# Editing a nanobody against the PRC barrel domain of RimM

A site that mixes exposed hydrocarbon with charged and polar groups asks two things of a binder. It must cover the greasy side chains closely, and it must supply partners for the polar groups that it strips of water. The PRC barrel domain of ribosome maturation factor RimM from Clavibacter sepedonicus posed this problem to a nanobody. All structures and outcomes here came from computation, so experiments might show something different.

Target sequence: PDAWYDHQLVGLKVLRDGVEVGTVSLVDHFPAQDLLHVDTPSGTVLVPFVQAIVPSVDVEAGTLVITPPLGL

Starting nanobody: QVQLVESGGGLVRPGGSLRLSCAASGSISSFNYMGWYRQAPGKQRELVARIDSGGNTEYADSVKGRFTISRDNAKNAVYLQMNSLKPEDTAVYYCNALDFSDIILAYWGQGTQVTVSS

This is the structural model for those sequences.
Amino acid sequence: PDAWYDHQLVGLKVLRDGVEVGTVSLVDHFPAQDLLHVDTPSGTVLVPFVQAIVPSVDVEAGTLVITPPLGL
Amino acid sequence: QVQLVESGGGLVRPGGSLRLSCAASGSISSFNYMGWYRQAPGKQRELVARIDSGGNTEYADSVKGRFTISRDNAKNAVYLQMNSLKPEDTAVYYCNALDFSDIILAYWGQGTQVTVSS
């Protein structure tokens, strides 16, 4: 693939506005798009794995940035 | 908010069968997907089976031919029939429902333990 394997993404620290909000626990493959399962203190949330929502991934730093719509 | 409650888990011998039920506190007809995930201690959570609103199903390779997911919109329930159970199927099984709106709304049950052991 031209992107990331699941094992590279699982375990990454998820950052929103520079603040850790959770950890990727699963890459869930749906027909139209992949969803990341992000474990947070308040539960597991699903985040669309698309450029607009996840603009950057840094496997070497162990981080993934999200910019979700209001309400995440 | 919709609540999901799993039932039907338990202890069973290898080769046995179990039927898991997931009862919703409200209508399930509008959910785009409902499914079952499982997690064993020390392992990554994995998809087991998923069914969309049109009745299309997807299964993990490890359970194909042994497990069957179904949904009953009239009873607001989703089921997982598990046949030919193996020790490797031991895990907590979680029901999940997805509503694809402007944001993705995910609902999770609290889980039901399935233990396959002699």

Numbering runs sequentially along each chain, rather than by an antibody scheme, and residues belong to the nanobody unless identified as the target's.

In the starting model, Tyr33 of CDR1, Arg50 of CDR2, and Leu98 and Phe100 of CDR3 surrounded the target's Phe30. Arg50 and framework Tyr37 supplied polar partners for the target's Asp28, while framework Trp108 lay against the target's His37 and Thr44. A script chose the edits, applying each set to the best design so far, called the current lead. At first this was the starting nanobody.

Design 1 had three CDR3 edits: phenylalanine in place of Leu98, tyrosine in place of Phe100 and methionine in place of Ile104. The old residues had touched the target's Phe30 and Leu46, Phe30 and Leu35, and Leu35 and Pro48, respectively. With these edits in place, the binder was predicted to underperform the current lead by a wide margin. No reliable pose emerged. A bulkier ring or an added hydroxyl may have disturbed the hydrophobic packing, but the edits could not be judged separately.

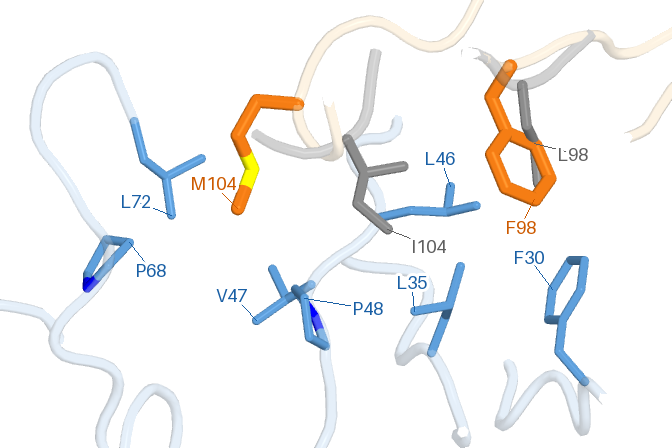
Methionine in place of Ile104 and phenylalanine in place of Leu98, overlaid on the earlier pose near the target's Phe30, Leu35, Leu46 and Pro48, with old side chains gray, new ones orange and target residues blue. Only one of the repeated predictions is pictured each time, with dashes for its possible hydrogen bonds; the text follows the consensus of the predictions, so the two can differ.

Design 2 put asparagine in place of Ser30 in CDR1, tyrosine in place of Glu58 in CDR2 and glycine in place of Ser101 in CDR3. Glu58 had grazed the target's His29, and neither serine had a lasting contact. Judged against the current lead, this variant's predicted hold on the target was neither firmer nor looser. None of the new residues engaged the target steadily, which plausibly explained the tolerance. The edits were not kept.

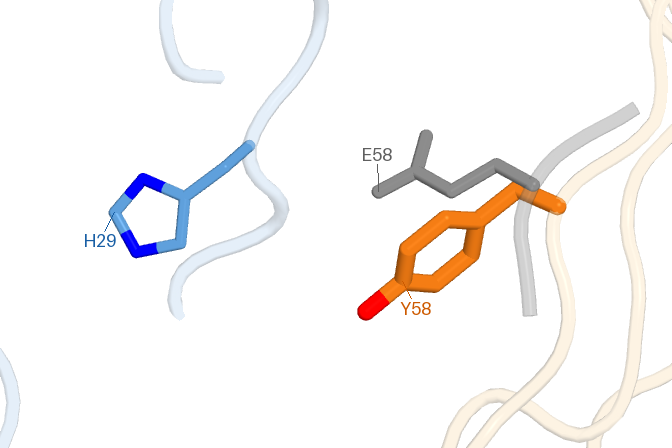
Tyrosine in place of Glu58, with the target's His29.

Design 3 tested methionine in place of Ile104 alone, where the isoleucine had rested on the target's Leu35 and Pro48. Predicted recognition of the target was about equal to that of the current lead. Methionine kept the target's Pro48 and reached Leu72 instead of Leu35, while Trp108 gained the target's Leu46. One hydrophobic contact seemed to have been traded for another, and the lead stayed unchanged. This edit alone therefore did not account for design 1.

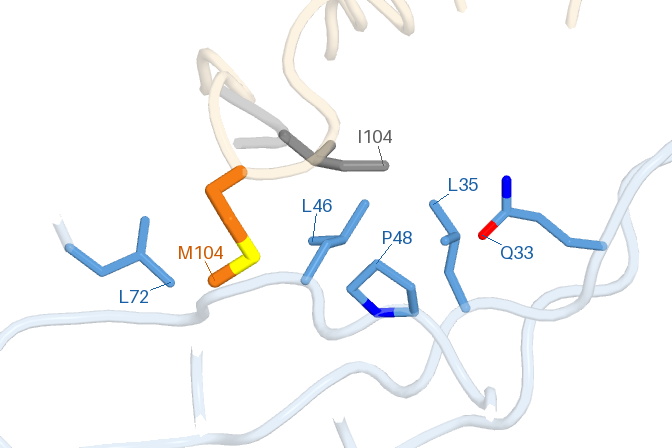
Methionine in place of Ile104, with the target's Leu35, Leu46, Pro48 and Leu72.

Design 4 combined isoleucine in place of Tyr33, glutamine in place of Arg50 and tryptophan in place of Ala106 in CDR3. Tyr33 and Arg50 had both leaned on the target's Phe30, and Arg50 had also formed a salt bridge to the target's Asp28 and a hydrogen bond to its His29 backbone. Ala106 had only brushed the target's Leu46. The edited binder fell far short of the current lead in the prediction, and could not be placed with confidence. Neutral glutamine cannot form a salt bridge, although the lost ring or the added bulk could also have been responsible.

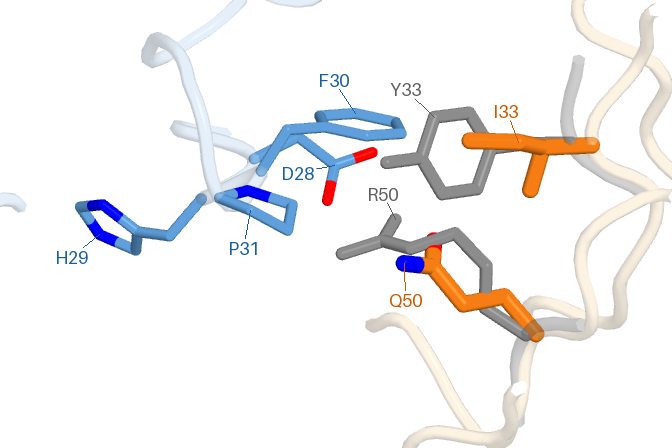
Glutamine in place of Arg50 and isoleucine in place of Tyr33, overlaid on the earlier pose beside the target's Asp28, His29 and Phe30.

Design 5 had only alanine in place of Leu98, which had spanned the target's Phe30 and Leu46. Against the current lead, its modelled hold was much looser, with no dependable pose. Alanine has three fewer carbons than leucine, so it probably left a gap between two hydrophobic target residues.

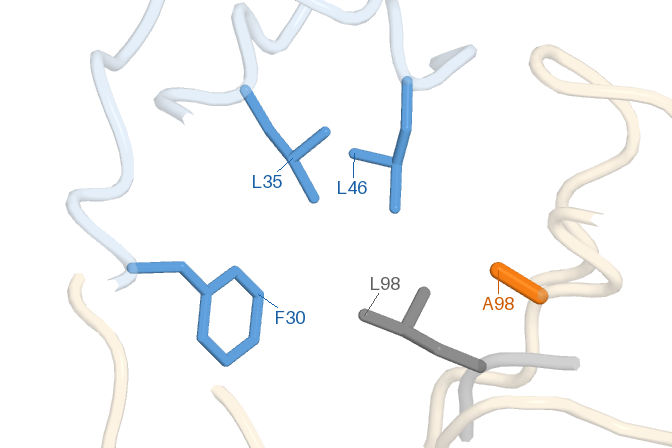
Alanine in place of Leu98, with the target's Phe30, Leu35 and Leu46.

Design 6 put phenylalanine in place of Arg50, methionine in place of Leu98 and leucine in place of Ile104. Arg50 had engaged the target's Asp28, His29 and Phe30, Leu98 its Phe30 and Leu46, and Ile104 its Leu35 and Pro48. Computed recognition was far poorer than in the current lead, and the pose was uncertain. The two aliphatic swaps were chemically mild, making the loss of a positive partner for the target's Asp28 a reasonable but unproven suspect.

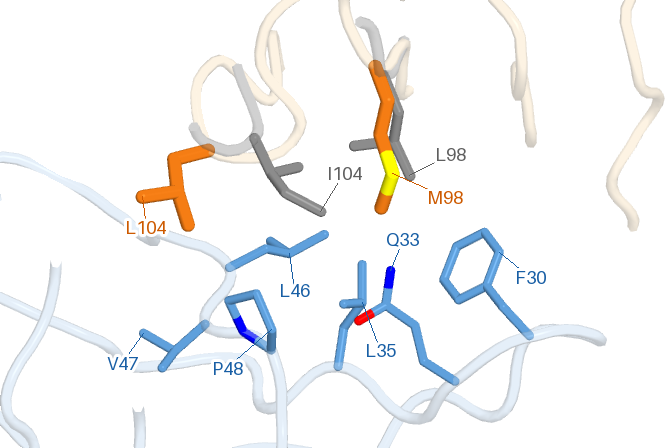
Leucine in place of Ile104 and methionine in place of Leu98, overlaid on the earlier pose near the target's Phe30, Leu35, Leu46 and Pro48.

Design 7 carried just methionine in place of Tyr33, whose ring had lain against the target's Phe30. With methionine there, the binder was predicted to trail the current lead badly, and no trustworthy complex was found. Hydrophobic character was evidently not enough, perhaps because a flexible chain could not reproduce tyrosine's flat surface.

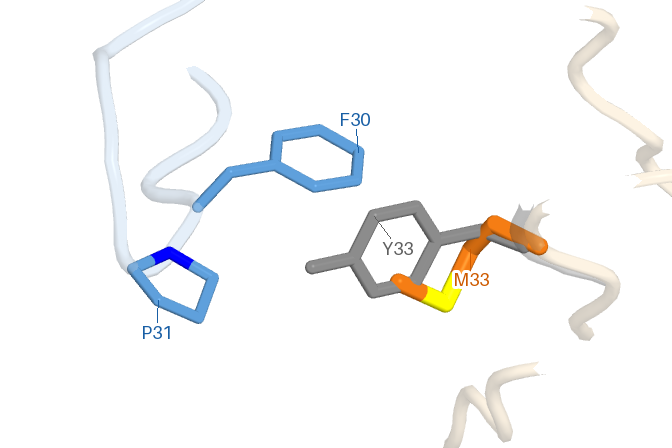
Methionine in place of Tyr33, overlaid on the earlier pose beside the target's Phe30 and Pro31.

Design 8 introduced arginine in place of Leu105, a CDR3 residue without a steady target contact. Its predicted hold was firmer than the current lead's, and it became the new lead. Arginine made no steady contact either, while framework Arg45 lost a hydrogen bond to the target's Thr44 and Phe100 lost its packing on the target's Phe30. The contacts did not explain the gain. Added positive charge might have suited this acidic domain, but that was only an inference.

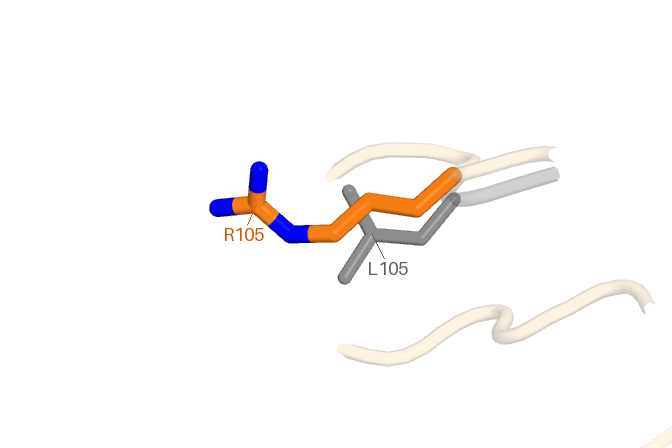
Arginine in place of Leu105, with no target residue close enough to be drawn.

Design 9 had asparagine in place of Tyr33, again removing the ring next to the target's Phe30. Modelled recognition was much poorer than in the current lead, with no convincing pose. A short polar amide would cover little of a phenyl ring. Together with design 7, this suggested that the position depended on tyrosine's size and shape.

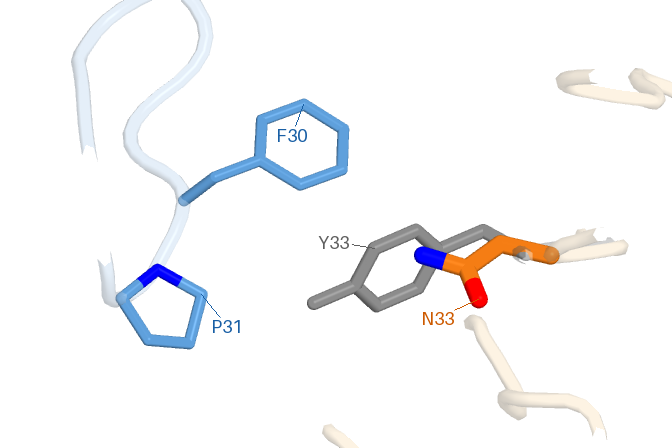
Asparagine in place of Tyr33, overlaid on the earlier pose beside the target's Phe30 and Pro31.

Design 10 placed histidine where Leu98 had touched the target's Phe30 and Leu46. With this edit, the binder was expected to perform far below the current lead, and its placement was unreliable. Histidine restored the bulk that alanine had lacked, but as a flat, polar ring. The position appeared to need a nonpolar side chain of the proper shape.

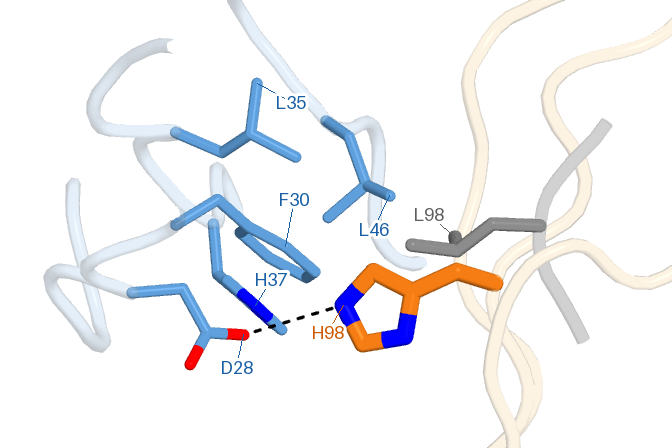
Histidine in place of Leu98, with the target's Phe30, Leu35, His37 and Leu46.

Design 11 put tryptophan in place of both Tyr33 and Phe100, and lysine in place of Arg50. Tyr33 had contacted the target's Phe30 and Arg50 its Asp28, His29 and Phe30, while Phe100 by now only skimmed its Gln33 and Leu35. The predicted hold was far looser than the current lead's. Yet lysine kept all of arginine's contacts, Trp33 covered the target's Phe30 and Pro31, and Trp100 its Phe30, Gln33 and Leu35. Elsewhere, framework Gln44 lost the target's Val10, and Trp108 exchanged the target's Thr44 for Leu46. These contacts did not clearly explain so large a drop, and they showed that touching more of a target need not improve a design.

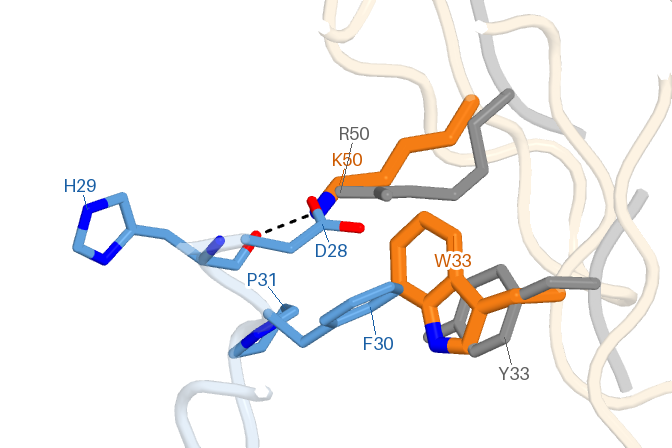
Lysine in place of Arg50 and tryptophan in place of Tyr33, with the target's Asp28, His29, Phe30 and Pro31.

Design 12 combined methionine in place of Tyr33 with leucine in place of both Phe100 and Ile104. Tyr33 had met the target's Phe30, Phe100 had grazed its Gln33 and Leu35, and Ile104 had rested on its Leu35 and Pro48. Predicted recognition was far below that of the current lead, and no pose was credible. Methionine at position 33 had been enough for such a loss in design 7, so little could be learned about the leucines.

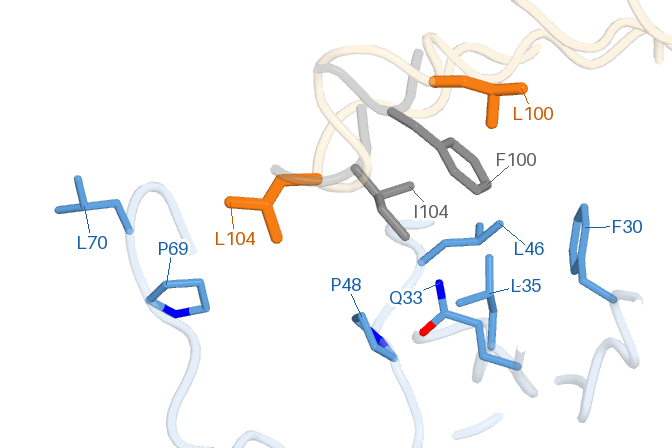
Leucine in place of Ile104 and Phe100, overlaid on the earlier pose near the target's Phe30, Gln33, Leu35 and Pro48.

Design 13 had tyrosine in place of Glu58, glutamate in place of Asp102 in CDR3 and methionine in place of Ile104. Glu58 had brushed the target's His29, Asp102 had no steady partner, and Ile104 had touched the target's Leu35 and Pro48. With these edits, the binder was predicted to outperform the current lead, and all three were carried forward. The pose shifted. Met104 lay on the target's Leu35 and Leu46 and formed a backbone-to-backbone hydrogen bond with Leu46. Phe100 settled onto the same two leucines and Gln44 gained the target's His7, while Tyr58 and Glu102 made no steady contact. In exchange, Tyr37 left the target's His37, and Arg50 and Trp108 lost their hydrogen bonds to the target's backbone. A better-seated CDR3 probably outweighed these losses. Methionine alone had been neutral in design 3, before Arg105 was present, so no single edit could take the credit.

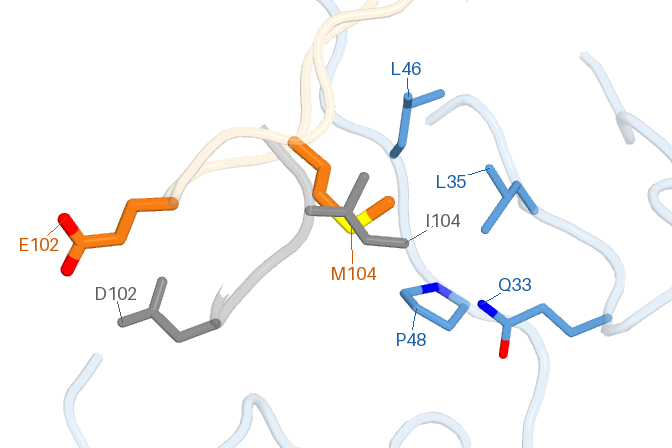
Methionine in place of Ile104 and glutamate in place of Asp102, with the target's Gln33, Leu35, Leu46 and Pro48.

Design 14 put aspartate in place of both Tyr33 and Arg105, and glutamine in place of Ile103 in CDR3. Tyr33 had lain on the target's Phe30, Arg105 now lightly touched the target from Ser42 to Leu46, and Ile103 had no lasting contact. The computed hold was much looser than the current lead's, without a reliable pose. Losing the tyrosine ring may have sufficed, and two new carboxylates were also likely to be unwelcome near an acidic target.

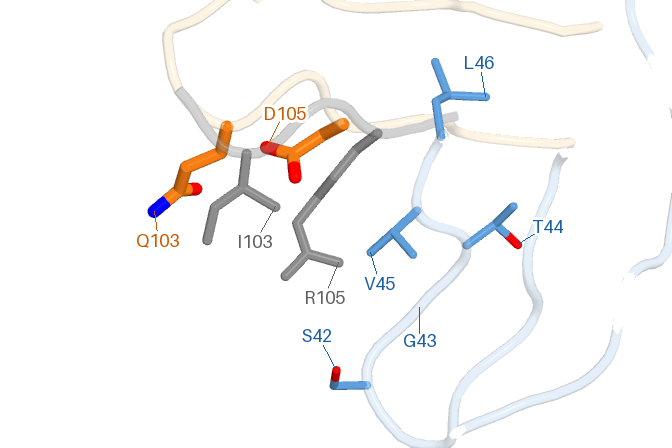
Aspartate in place of Arg105 and glutamine in place of Ile103, overlaid on the earlier pose beside the target's Ser42 to Leu46.

Design 15 had phenylalanine in place of both Tyr33 and Leu98, and alanine in place of Arg50. All three old residues had touched the target's Phe30, with Arg50 also bridging to its Asp28 and Leu98 reaching its Leu46. Recognition was predicted to be far poorer than in the current lead, and the complex was poorly defined. Removing the salt bridge or crowding position 98 could each have done this, so the value of Tyr33's hydroxyl remained unknown.

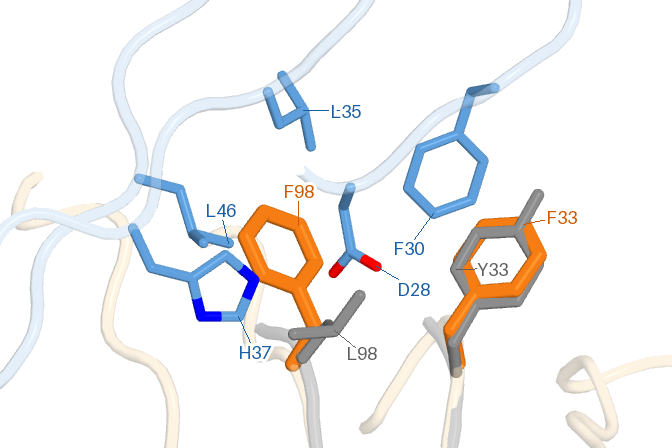
Phenylalanine in place of Leu98 and Tyr33, overlaid on the earlier pose near the target's Asp28, Phe30 and Leu46.

Design 16 carried only histidine in place of Asp99, a CDR3 residue with no steady target contact. With histidine in place, the binder was predicted to fall well behind the current lead, and no confident placement was obtained. Target contacts offered no explanation. Sitting between Leu98 and Phe100, the aspartate may have helped shape the loop that presented them.

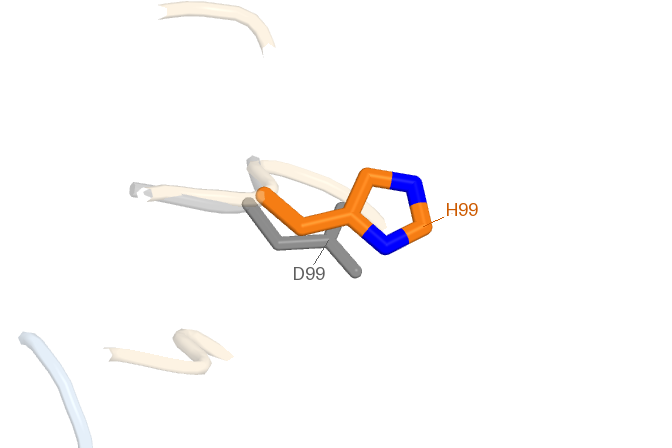
Histidine in place of Asp99, overlaid on the earlier pose, with no target residue close enough to be drawn.

Design 17 put serine in place of Asp52 and glycine in place of Asn56, both in CDR2, and glycine in place of Ser101 in CDR3. None of the old residues had steadily touched the target. The modelled hold was firmer than the current lead's, and this design took over as the lead. The new residues had no steady contacts either, leaving the gain unexplained. One less negative charge might have helped, or the glycines might have eased loop turns, although Gly101 had also been part of the neutral design 2.

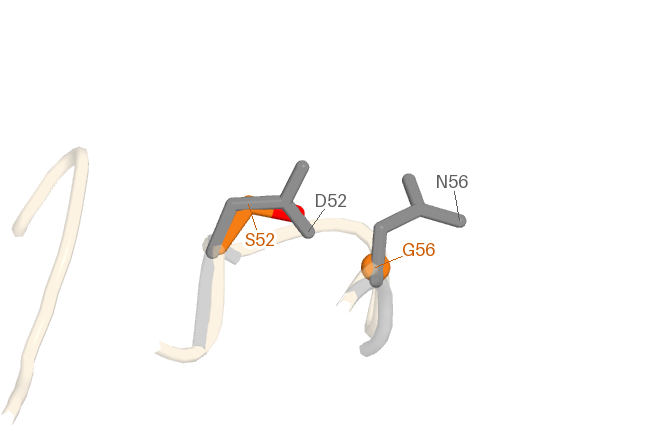
Serine in place of Asp52 and glycine in place of Asn56, with no target residue close enough to be drawn.

Design 18 had valine in place of both Leu98 and Arg105, and leucine in place of Phe100. Leu98 had contacted the target's Phe30 and Leu46, Phe100 its Leu35 and Leu46, and Arg105 had skimmed its Ser42 to Leu46. Predicted recognition was poorer than in the current lead, which was retained. Val98 kept both partners, but Leu100 only brushed the two target leucines, and Val105 only grazed the target's Thr44 and Leu46. Met104 also exchanged the target's Leu35 for Pro48. Thinner hydrophobic coverage was a likely cause, though the lost positive charge could have contributed.

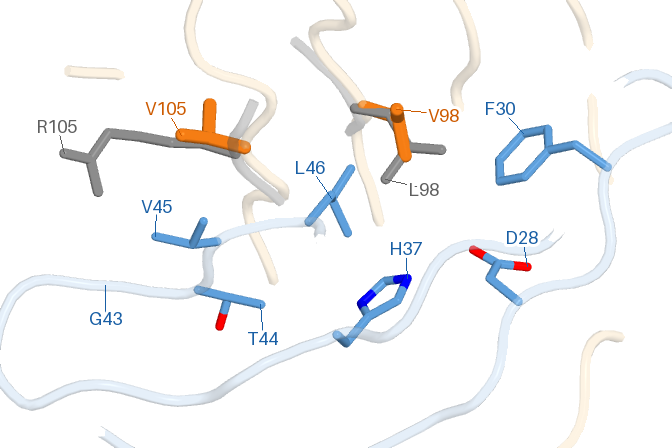
Valine in place of Leu98 and Arg105, with the target's Phe30, Thr44 and Leu46.

Design 17 was the best overall, with a confidently modelled interface and predicted binding far better than that of the starting nanobody. It carried Arg105 from design 8, Tyr58, Glu102 and Met104 from design 13, and its own Ser52, Gly56 and Gly101.

Final nanobody: QVQLVESGGGLVRPGGSLRLSCAASGSISSFNYMGWYRQAPGKQRELVARISSGGGTYYADSVKGRFTISRDNAKNAVYLQMNSLKPEDTAVYYCNALDFGEIMRAYWGQGTQVTVSS

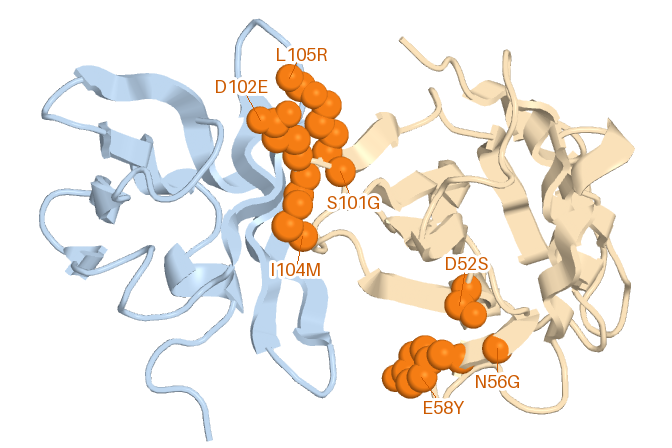
The whole final complex, with the target pale blue, the binder pale orange and the side chains that differ from the start as orange spheres.

The predictions favored a binder that covered the target's Phe30, Leu35 and Leu46 with closely fitted side chains. Tyrosine at position 33 and leucine at 98 mattered most clearly, since each single replacement caused a large predicted loss. The target's Asp28 was served by a hydrogen bond from Tyr37 and a salt bridge from Arg50. Every design that changed Arg50 fared much worse, though it was never changed alone.

Along CDR3, the favored arrangement placed aromatic Phe100 and flexible, nonpolar Met104 on the target's Leu35 and Leu46, with the backbones of Met104 and Ala106 hydrogen bonded to the target's Leu46 and Thr44. Around this core, Tyr37 and Trp108 covered the target's Leu26, Trp108 its His37, Gln44 its His7 and Val10, and Ile103 its Gly71.

The predictions argued against nonaromatic residues at position 33, tiny or polar ones at 98, and histidine in place of Asp99. More tentatively, they discouraged extra bulk around the target's Phe30 and added negative charge. They favored keeping the core intact while varying the loop positions around it, including arginine in place of leucine at 105.